# Designing a nanobody against a PilZ domain-containing protein

The target was a PilZ domain-containing protein from unclassified Betaproteobacteria.

Target sequence: MRNRELRGEARISVRQRGTLKAEIDWFPCLIQDMSGSGFLVLCSREVVVGQVLDFRCELFPGKRLECKIEVRHVSDAGVGTRIVEIDQRGADLCQLYLQEQYSERLNRSG

Starting nanobody, numbered sequentially along the chain: DVQLQASGGGSVQAGGSLRLSCVASQNIDIILNMGWYRQVPGSQRERVALISRNLTVYAGSVEGRFTISRDNAKNSIYLQMNNLKPEDSAVYYCRALLDRVYWGQGTQVTVSS

The predicted pose of the binder on its target:
């Protein structure tokens, strides 16, 4: 199971700002958790299941993740999404960020 | 298990340069997250630089002065440290993240003003 976290397969709770784009407008979101395949986000704009959004998040200083996500579910806990389009640099950036978040939790617990 | 052997530390005057090396005991093609951390006595280890494939990340305090690089054929990563400042004085540790975190032994860098 630990290799799942290092490969980015497990969800990790985060509190990270991002932005979403529907049609022509960008609007803010708060990332609640993430994995290598998707994000749980909070945003004030109404979204619907099946909607594809552009997503941006600065994961490290000067290093912005950009990808497309599809809304998979909407609930009081937030908007569950799946990554549907990401280039290799974005995928590498996401994997690096998740690995570092997991590694930082291990170091703090020790 | 991965063993990491760090070297290249030493004493230099402010403005000088050093190059740290870290050799891994296994093929680093499969170790995608490697990096350098540093620690001064009484503080936690802090991240200096990371490398994953061709993606690099630096602490703000070293951006533009330090360069991390990777040579898969030599199973090594490097940290080129230019324009060194007394604040860079620390024990530097190589790190690899695979199934767990692996640390090398430290190499001391001392920068005199």

The structures and outcomes here are all computed predictions, and no affinity was measured.

## CDR2 and the target's helical face

Round 1 combined L50→S and L98→F in the nanobody. The short version: likely worse binding. L50, in CDR2, had rested against target L96 and E100, while L98, in CDR3, only grazed target L6. The variant could not be placed reliably on the target. Serine may have left a nonpolar patch uncovered, but either mutation could have been responsible.

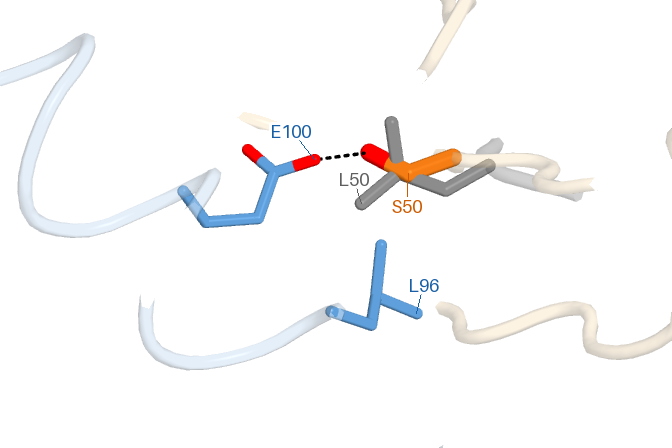
L50→S beside target L96 and E100, with the old side chain gray, the new one orange and target residues blue. Each close-up shows one of several predicted models, with close polar atoms joined by dashes; some don't hold up in repeat predictions, and the text doesn't count them.

Round 2 tried N54→L in CDR2, which likely lost on binding against the baseline, the best design so far. N54 had no steady partner on the target and the variant's placement was uncertain, so the contacts offered no explanation.

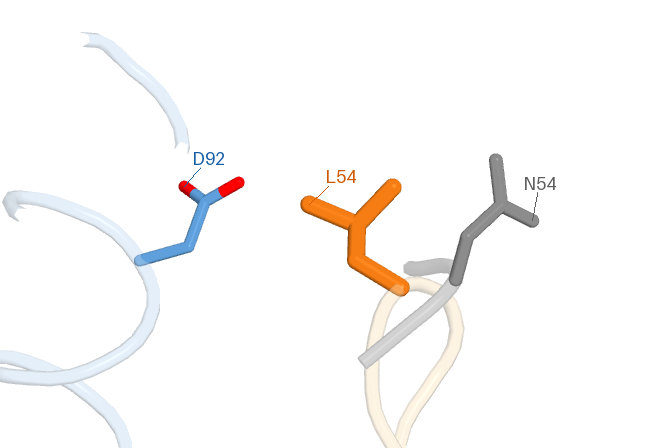
N54→L near target D92.

In round 3, the predicted affinity with R53→Y trailed the baseline's. This CDR2 arginine had formed a salt bridge with target D92. Neutral tyrosine cannot replace that charge pairing, which may be why no dependable pose emerged.

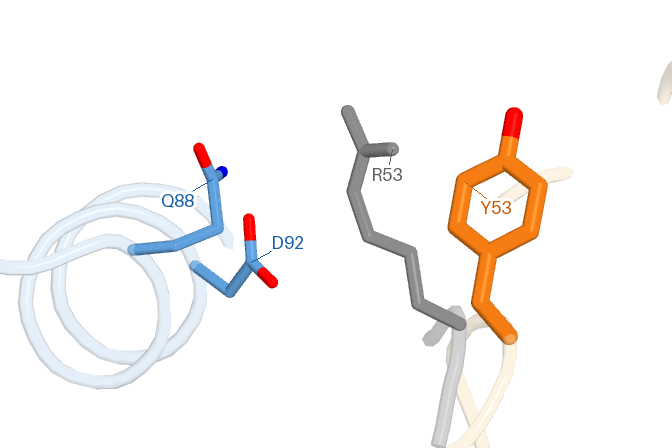
R53→Y with target Q88 and D92.

With L55→F in round 4, predicted binding appeared about unchanged. The CDR2 leucine had lain against target D92, L93 and L96; the larger ring kept L93 and reached K63 and R89 instead. Nanobody N54 gained a hydrogen bond to target D92, while nanobody T56 lost its backbone bond to target K63 and L50 lost touch with target L96. Gains and losses seemed to cancel, and the baseline stayed.

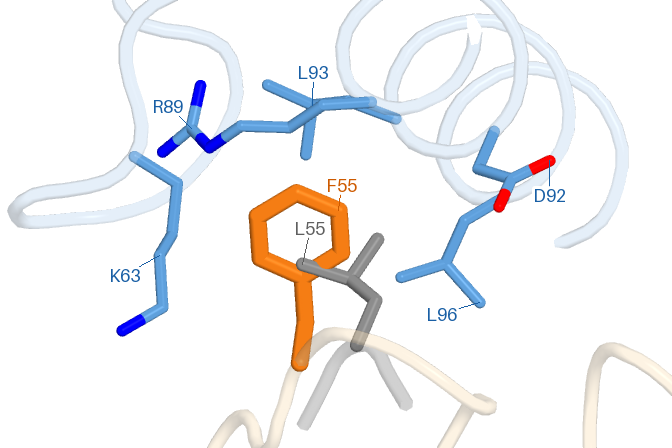
L55→F among target K63, R89, D92, L93 and L96.

Round 5 made L50→D alone. In short, binding was likely far worse. No reliable complex was found. Aspartate would put a negative charge beside target E100 and remove nonpolar cover from target L96, both plausible costs.

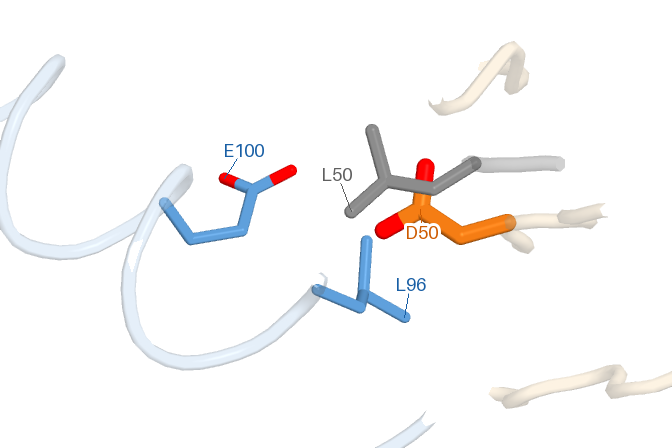
L50→D beside target L96 and E100.

## CDR3, CDR1 and their neighbors

Round 6 tried L98→K, which likely won on binding and became the baseline. Like leucine, the lysine only brushed target L6. The new contacts appeared in CDR1, where nanobody L32 settled against target M1, L6 and Q99. Any benefit therefore seemed indirect, since the lysine's own contacts did not explain it.

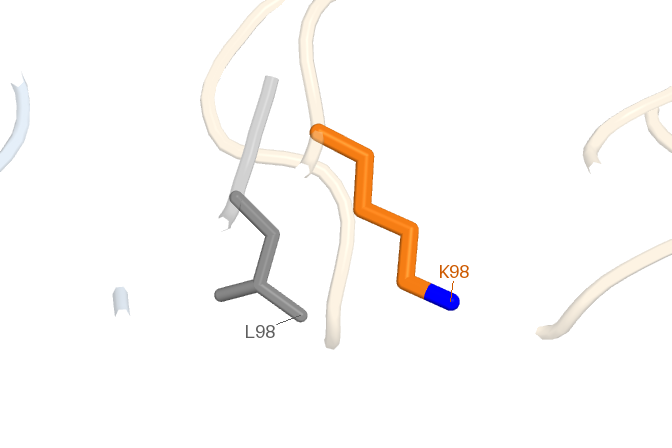
L98→K, with no target residue close enough to draw.

Round 7 combined L32→F, R53→Y and V101→R. Their predicted affinity exceeded the baseline's, and all three were carried forward. F32 left the leucine's partners to lie along target D92, Q95 and L96, a helical surface suited to a broad ring. In CDR3, R101 kept valine's contact with target S103 and extended to N107, while nanobody D99 gained a backbone-to-backbone hydrogen bond with target M1. Some contacts went, including nanobody R95's bond to target S103.

No single mutation could be credited. Unlike in round 3, however, nanobody R53 had no steady target contact beforehand, so tyrosine, which also made none, probably had less to lose.

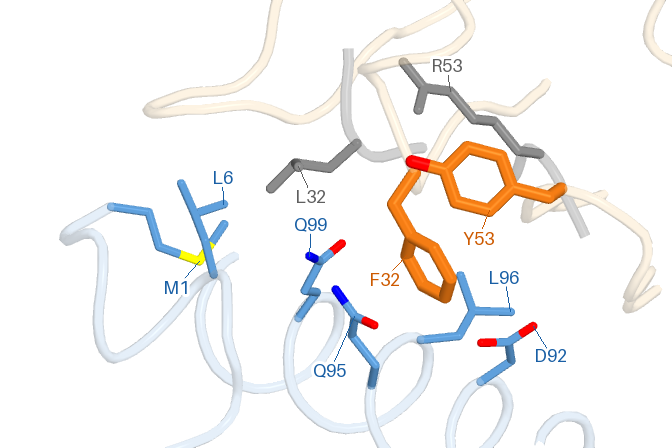
L32→F and R53→Y with target M1, L6, D92, Q95, L96 and Q99.

With F32→K, N33→S and R101→V in round 8, predicted binding appeared greatly diminished, and the pose was unresolved. These mutations removed the ring from the target helix and the arginine's reach to target N107. They also shortened N33, a CDR1 residue that had touched target L96 and hydrogen-bonded to Q99 and E100. Their separate costs were unknown.

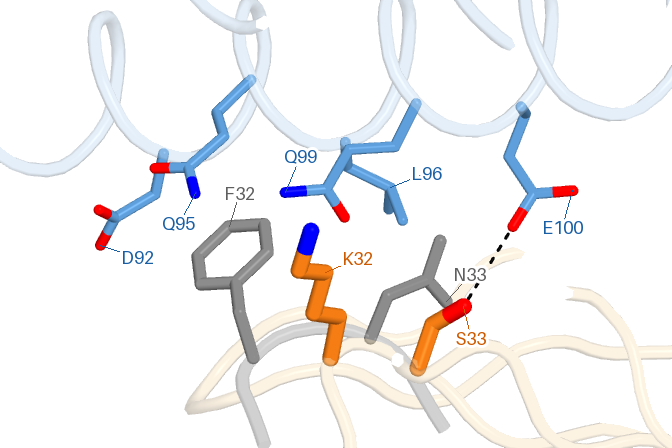
N33→S and F32→K with target D92, Q95, L96, Q99 and E100.

Round 9 paired T56→V with L97→I. The short version: likely much worse binding. V56, in CDR2, kept the hydrogen bond to target K63, as a backbone bond can. In CDR3, L97 had touched target M1, Q99 and S103, but isoleucine retained only M1. Branching closer to the backbone may have spoiled the fit, although the loss of threonine's hydroxyl could also have mattered.

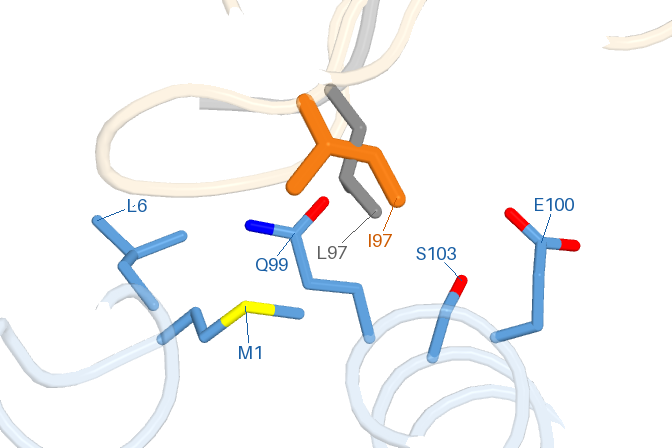
L97→I with target M1, L6, Q99, E100 and S103.

## The CDR2 tip and the flanks of the site

Round 10 paired N54→L with L55→N, which likely beat the baseline on binding and replaced it. Position 54 went from having no steady contact to nestling against target Q88, R89 and D92, with a backbone hydrogen bond to D92. N55 kept leucine's contact with target L93 and added hydrogen bonds to D92 and the backbone of R89. Nanobody S52 also bonded to target D92 and touched L96.

The target's aspartate thus acquired a cluster of polar partners. N54→L alone had fared worse in round 2, so its value apparently depended on N55, on the intervening mutations, or on both.

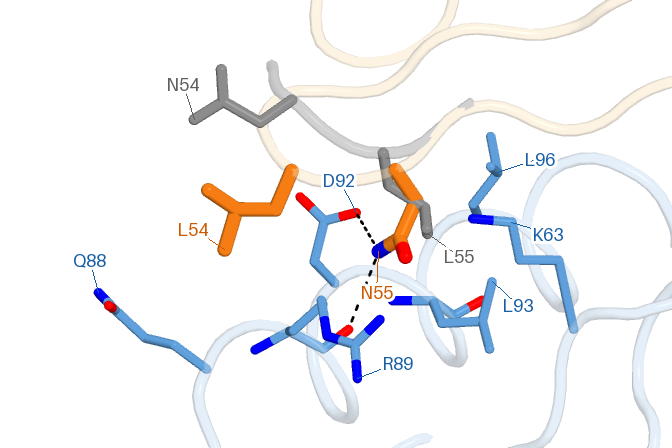
L55→N and N54→L with target K63, Q88, R89, D92, L93 and L96.

In round 11, the predicted affinity with L50→E, L54→F and R101→L fell far below the baseline's. No trustworthy pose remained. L50 had by now been touching target F60 as well as L96 and E100, and glutamate there would bring like charges together. The ring at 54 may have crowded the helix, and leucine could not make R101's side-chain hydrogen bonds to target S103 and N107. None of these effects was isolated.

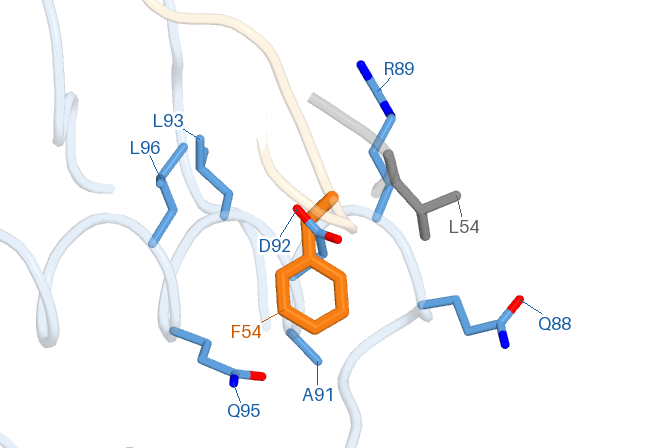
L54→F laid onto the earlier design's pose, near target Q88, R89, D92, L93 and L96.

With R101→M alone in round 12, predicted binding appeared essentially unaffected, and arginine was retained. Methionine still touched target S103 but gave up the hydrogen bonds and the contact with N107, while nanobody L97 slipped away from target S103. Those bonds evidently contributed little, perhaps because water competes well for polar groups at an interface's edge.

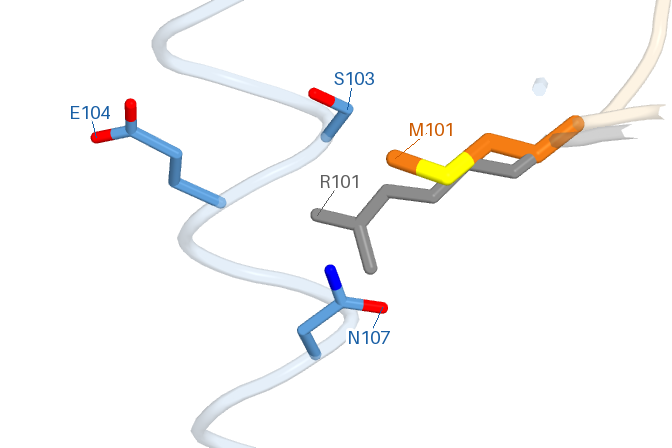
R101→M with target S103, E104 and N107.

## The center of the site and the surrounding loops

Round 13 combined L50→M and D99→K. In brief, binding was likely far worse. The variant had no dependable placement. Methionine is nonpolar but may have fitted target F60, L96 and E100 less snugly than leucine. Nanobody D99 had bonded to target M1 through its backbone, so any harm from reversing its charge was not evident from that contact.

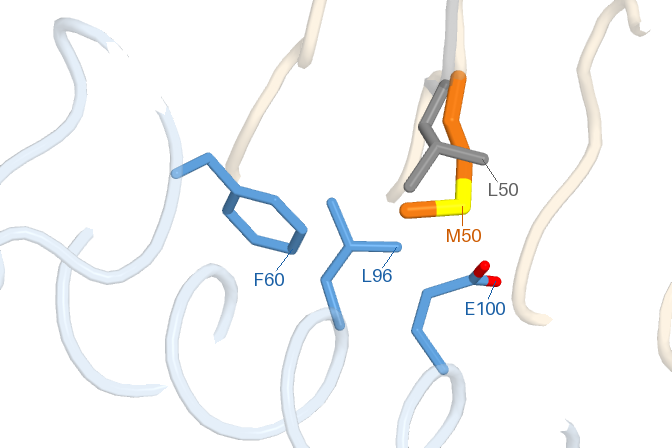
L50→M laid onto the earlier design's pose, beside target F60, L96 and E100.

Round 14 brought F32→M, Y53→S and V57→T, which likely lost heavily to the baseline on binding. F32 had covered target D92, Q95, L96 and Q99, Y53's backbone had bonded to target D92, and V57, in CDR2, had leaned on target F60. Losing both rings and adding a hydroxyl beside F60 plausibly eroded the nonpolar fit, but the pose was too uncertain to tell.

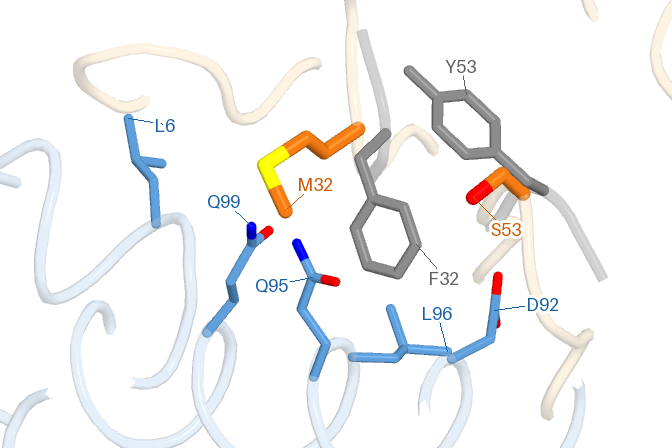
F32→M and Y53→S laid onto the earlier design's pose, with target L6, D92, Q95, L96 and Q99.

In round 15, the predicted affinity with F32→T, Y53→I and T56→I lagged far behind the baseline's, with no clear binding position. Threonine was probably too small to cover the helix as F32 had. Y53 and T56 had bonded to target D92 and K63 through their backbones, so any cost of isoleucine there may have come through loop shape.

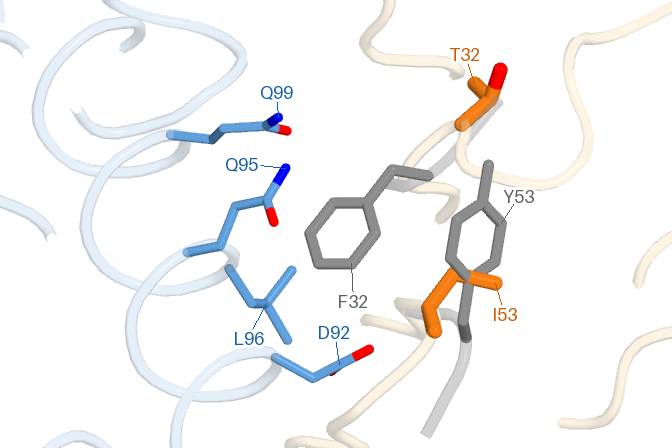
Y53→I and F32→T laid onto the earlier design's pose, with target D92, Q95, L96 and Q99.

With F32→Y in round 16, predicted binding appeared much the same. Tyrosine preserved the ring's contacts and added hydrogen bonds to target D92 and the backbones of D92 and L96, while nanobody Y53 lost its bond to target D92. The shared ring seemed to matter more than the hydroxyl, and phenylalanine stayed.

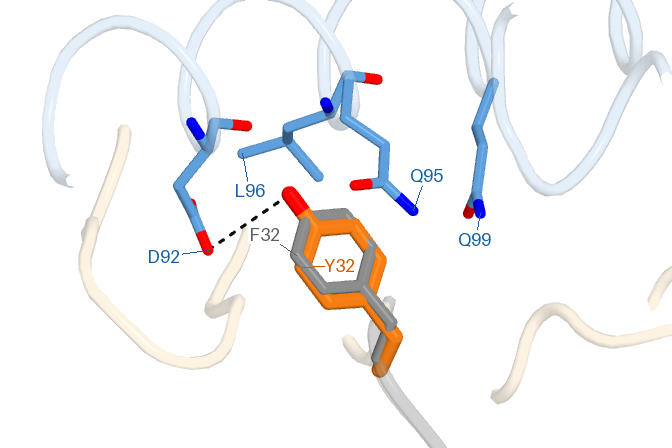
F32→Y against target D92, Q95, L96 and Q99.

Round 17 paired N33→T with R100→I. The short version: likely far worse binding. T33 still touched target L96 and bonded to Q99, but lost asparagine's bond to E100. In CDR3, R100 had only skimmed target M1, whereas isoleucine met target S103 and L106. The nanobody shifted, and F32 came away from target D92, Q95 and L96. The new contacts apparently failed to repay these central losses, though either mutation could have caused the shift.

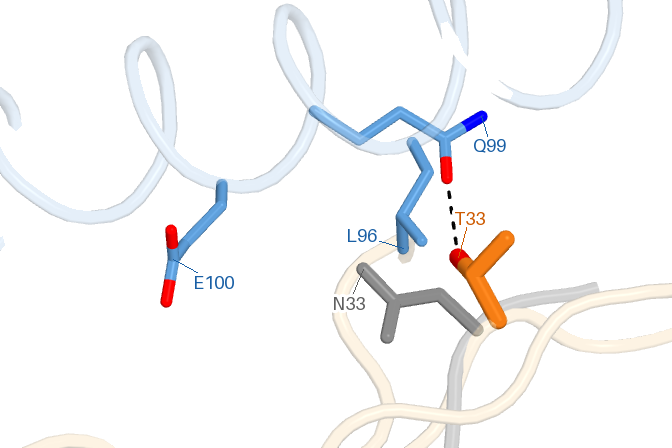
N33→T with target L96, Q99 and E100.

Round 18 combined L50→Y, L97→I and D99→R, which likely lost on binding by a wide margin. No reliable pose was obtained. Tyrosine may have been too bulky for leucine's place among target F60, L96 and E100. The other mutations repeated the isoleucine of round 9 and a charge reversal like that of round 13, leaving the cause unresolved.

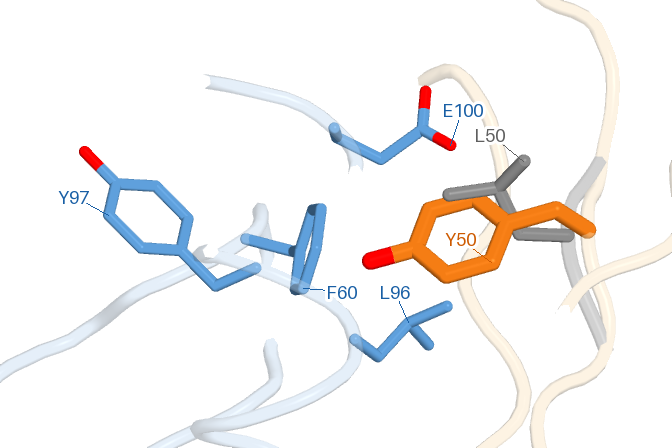
L50→Y laid onto the earlier design's pose, among target F60, L96, Y97 and E100.

In round 19, the predicted affinity with Y58→A roughly equaled the baseline's, and the mutation was not kept. This CDR2 tyrosine had no steady target contact. Alanine just grazed target P61, and nanobody V57 gained a contact with target K63. The ring seemed dispensable for the interface.

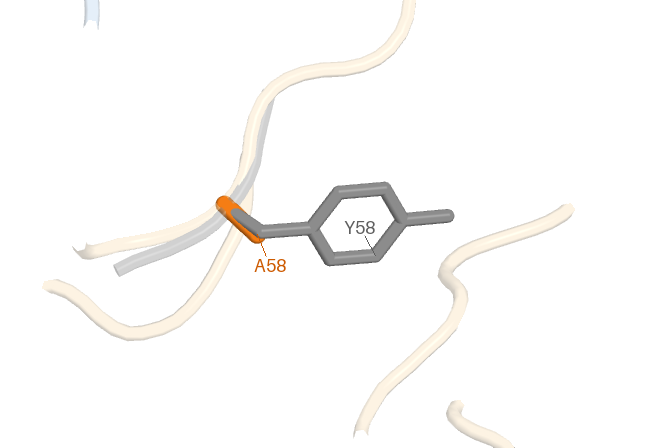
Y58→A, with no target residue close enough to draw.

## The interface as a whole

The best design was that of round 10, carrying L32→F, R53→Y, N54→L, L55→N, L98→K and V101→R. It had a confidently modeled interface and was predicted to bind far better than the starting nanobody.

Final sequence: DVQLQASGGGSVQAGGSLRLSCVASQNIDIIFNMGWYRQVPGSQRERVALISYLNTVYAGSVEGRFTISRDNAKNSIYLQMNNLKPEDSAVYYCRALKDRRYWGQGTQVTVSS

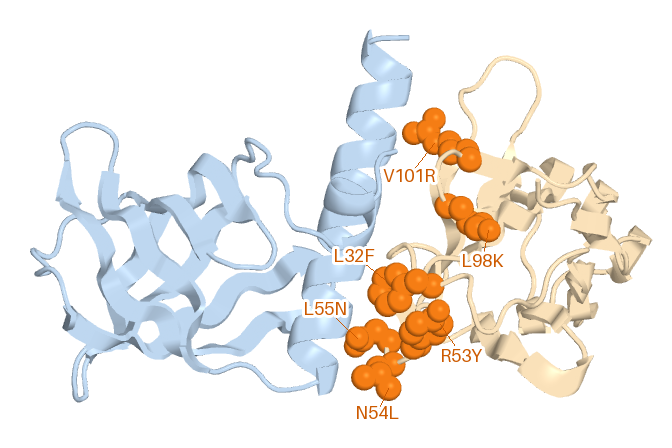
The final complex, with the target pale blue, the nanobody pale orange and the side chains that differ from the start as orange spheres.

The predictions favored a binder that covers the target's helical face around L96 and supplies polar partners for the acidic residues on either side. Target D92 was met by hydrogen bonds from nanobody S52, N55 and the backbones of Y53 and L54. Target E100 was held by nanobody N33, framework Y37, and salt bridges from framework R47 and CDR3 R95, although Y37, R47 and R95 were never varied.

For nonpolar cover, the predictions favored an aromatic ring at nanobody position 32, leucine at 50 and 97, and leucine at 54 together with asparagine at 55. Lysine was preferred to leucine at 98, position 101 accepted arginine or methionine, and position 58 tolerated alanine.

They weighed most clearly against a negative charge at nanobody position 50, beside target E100. Designs that otherwise replaced L50, shortened N33, removed the ring at 32, put isoleucine at 97 or made 99 positive also fared worse, though always with accompanying mutations. Extra hydrogen bonds alone did not ensure better predicted binding, and a mutation's value could depend on the residues around it.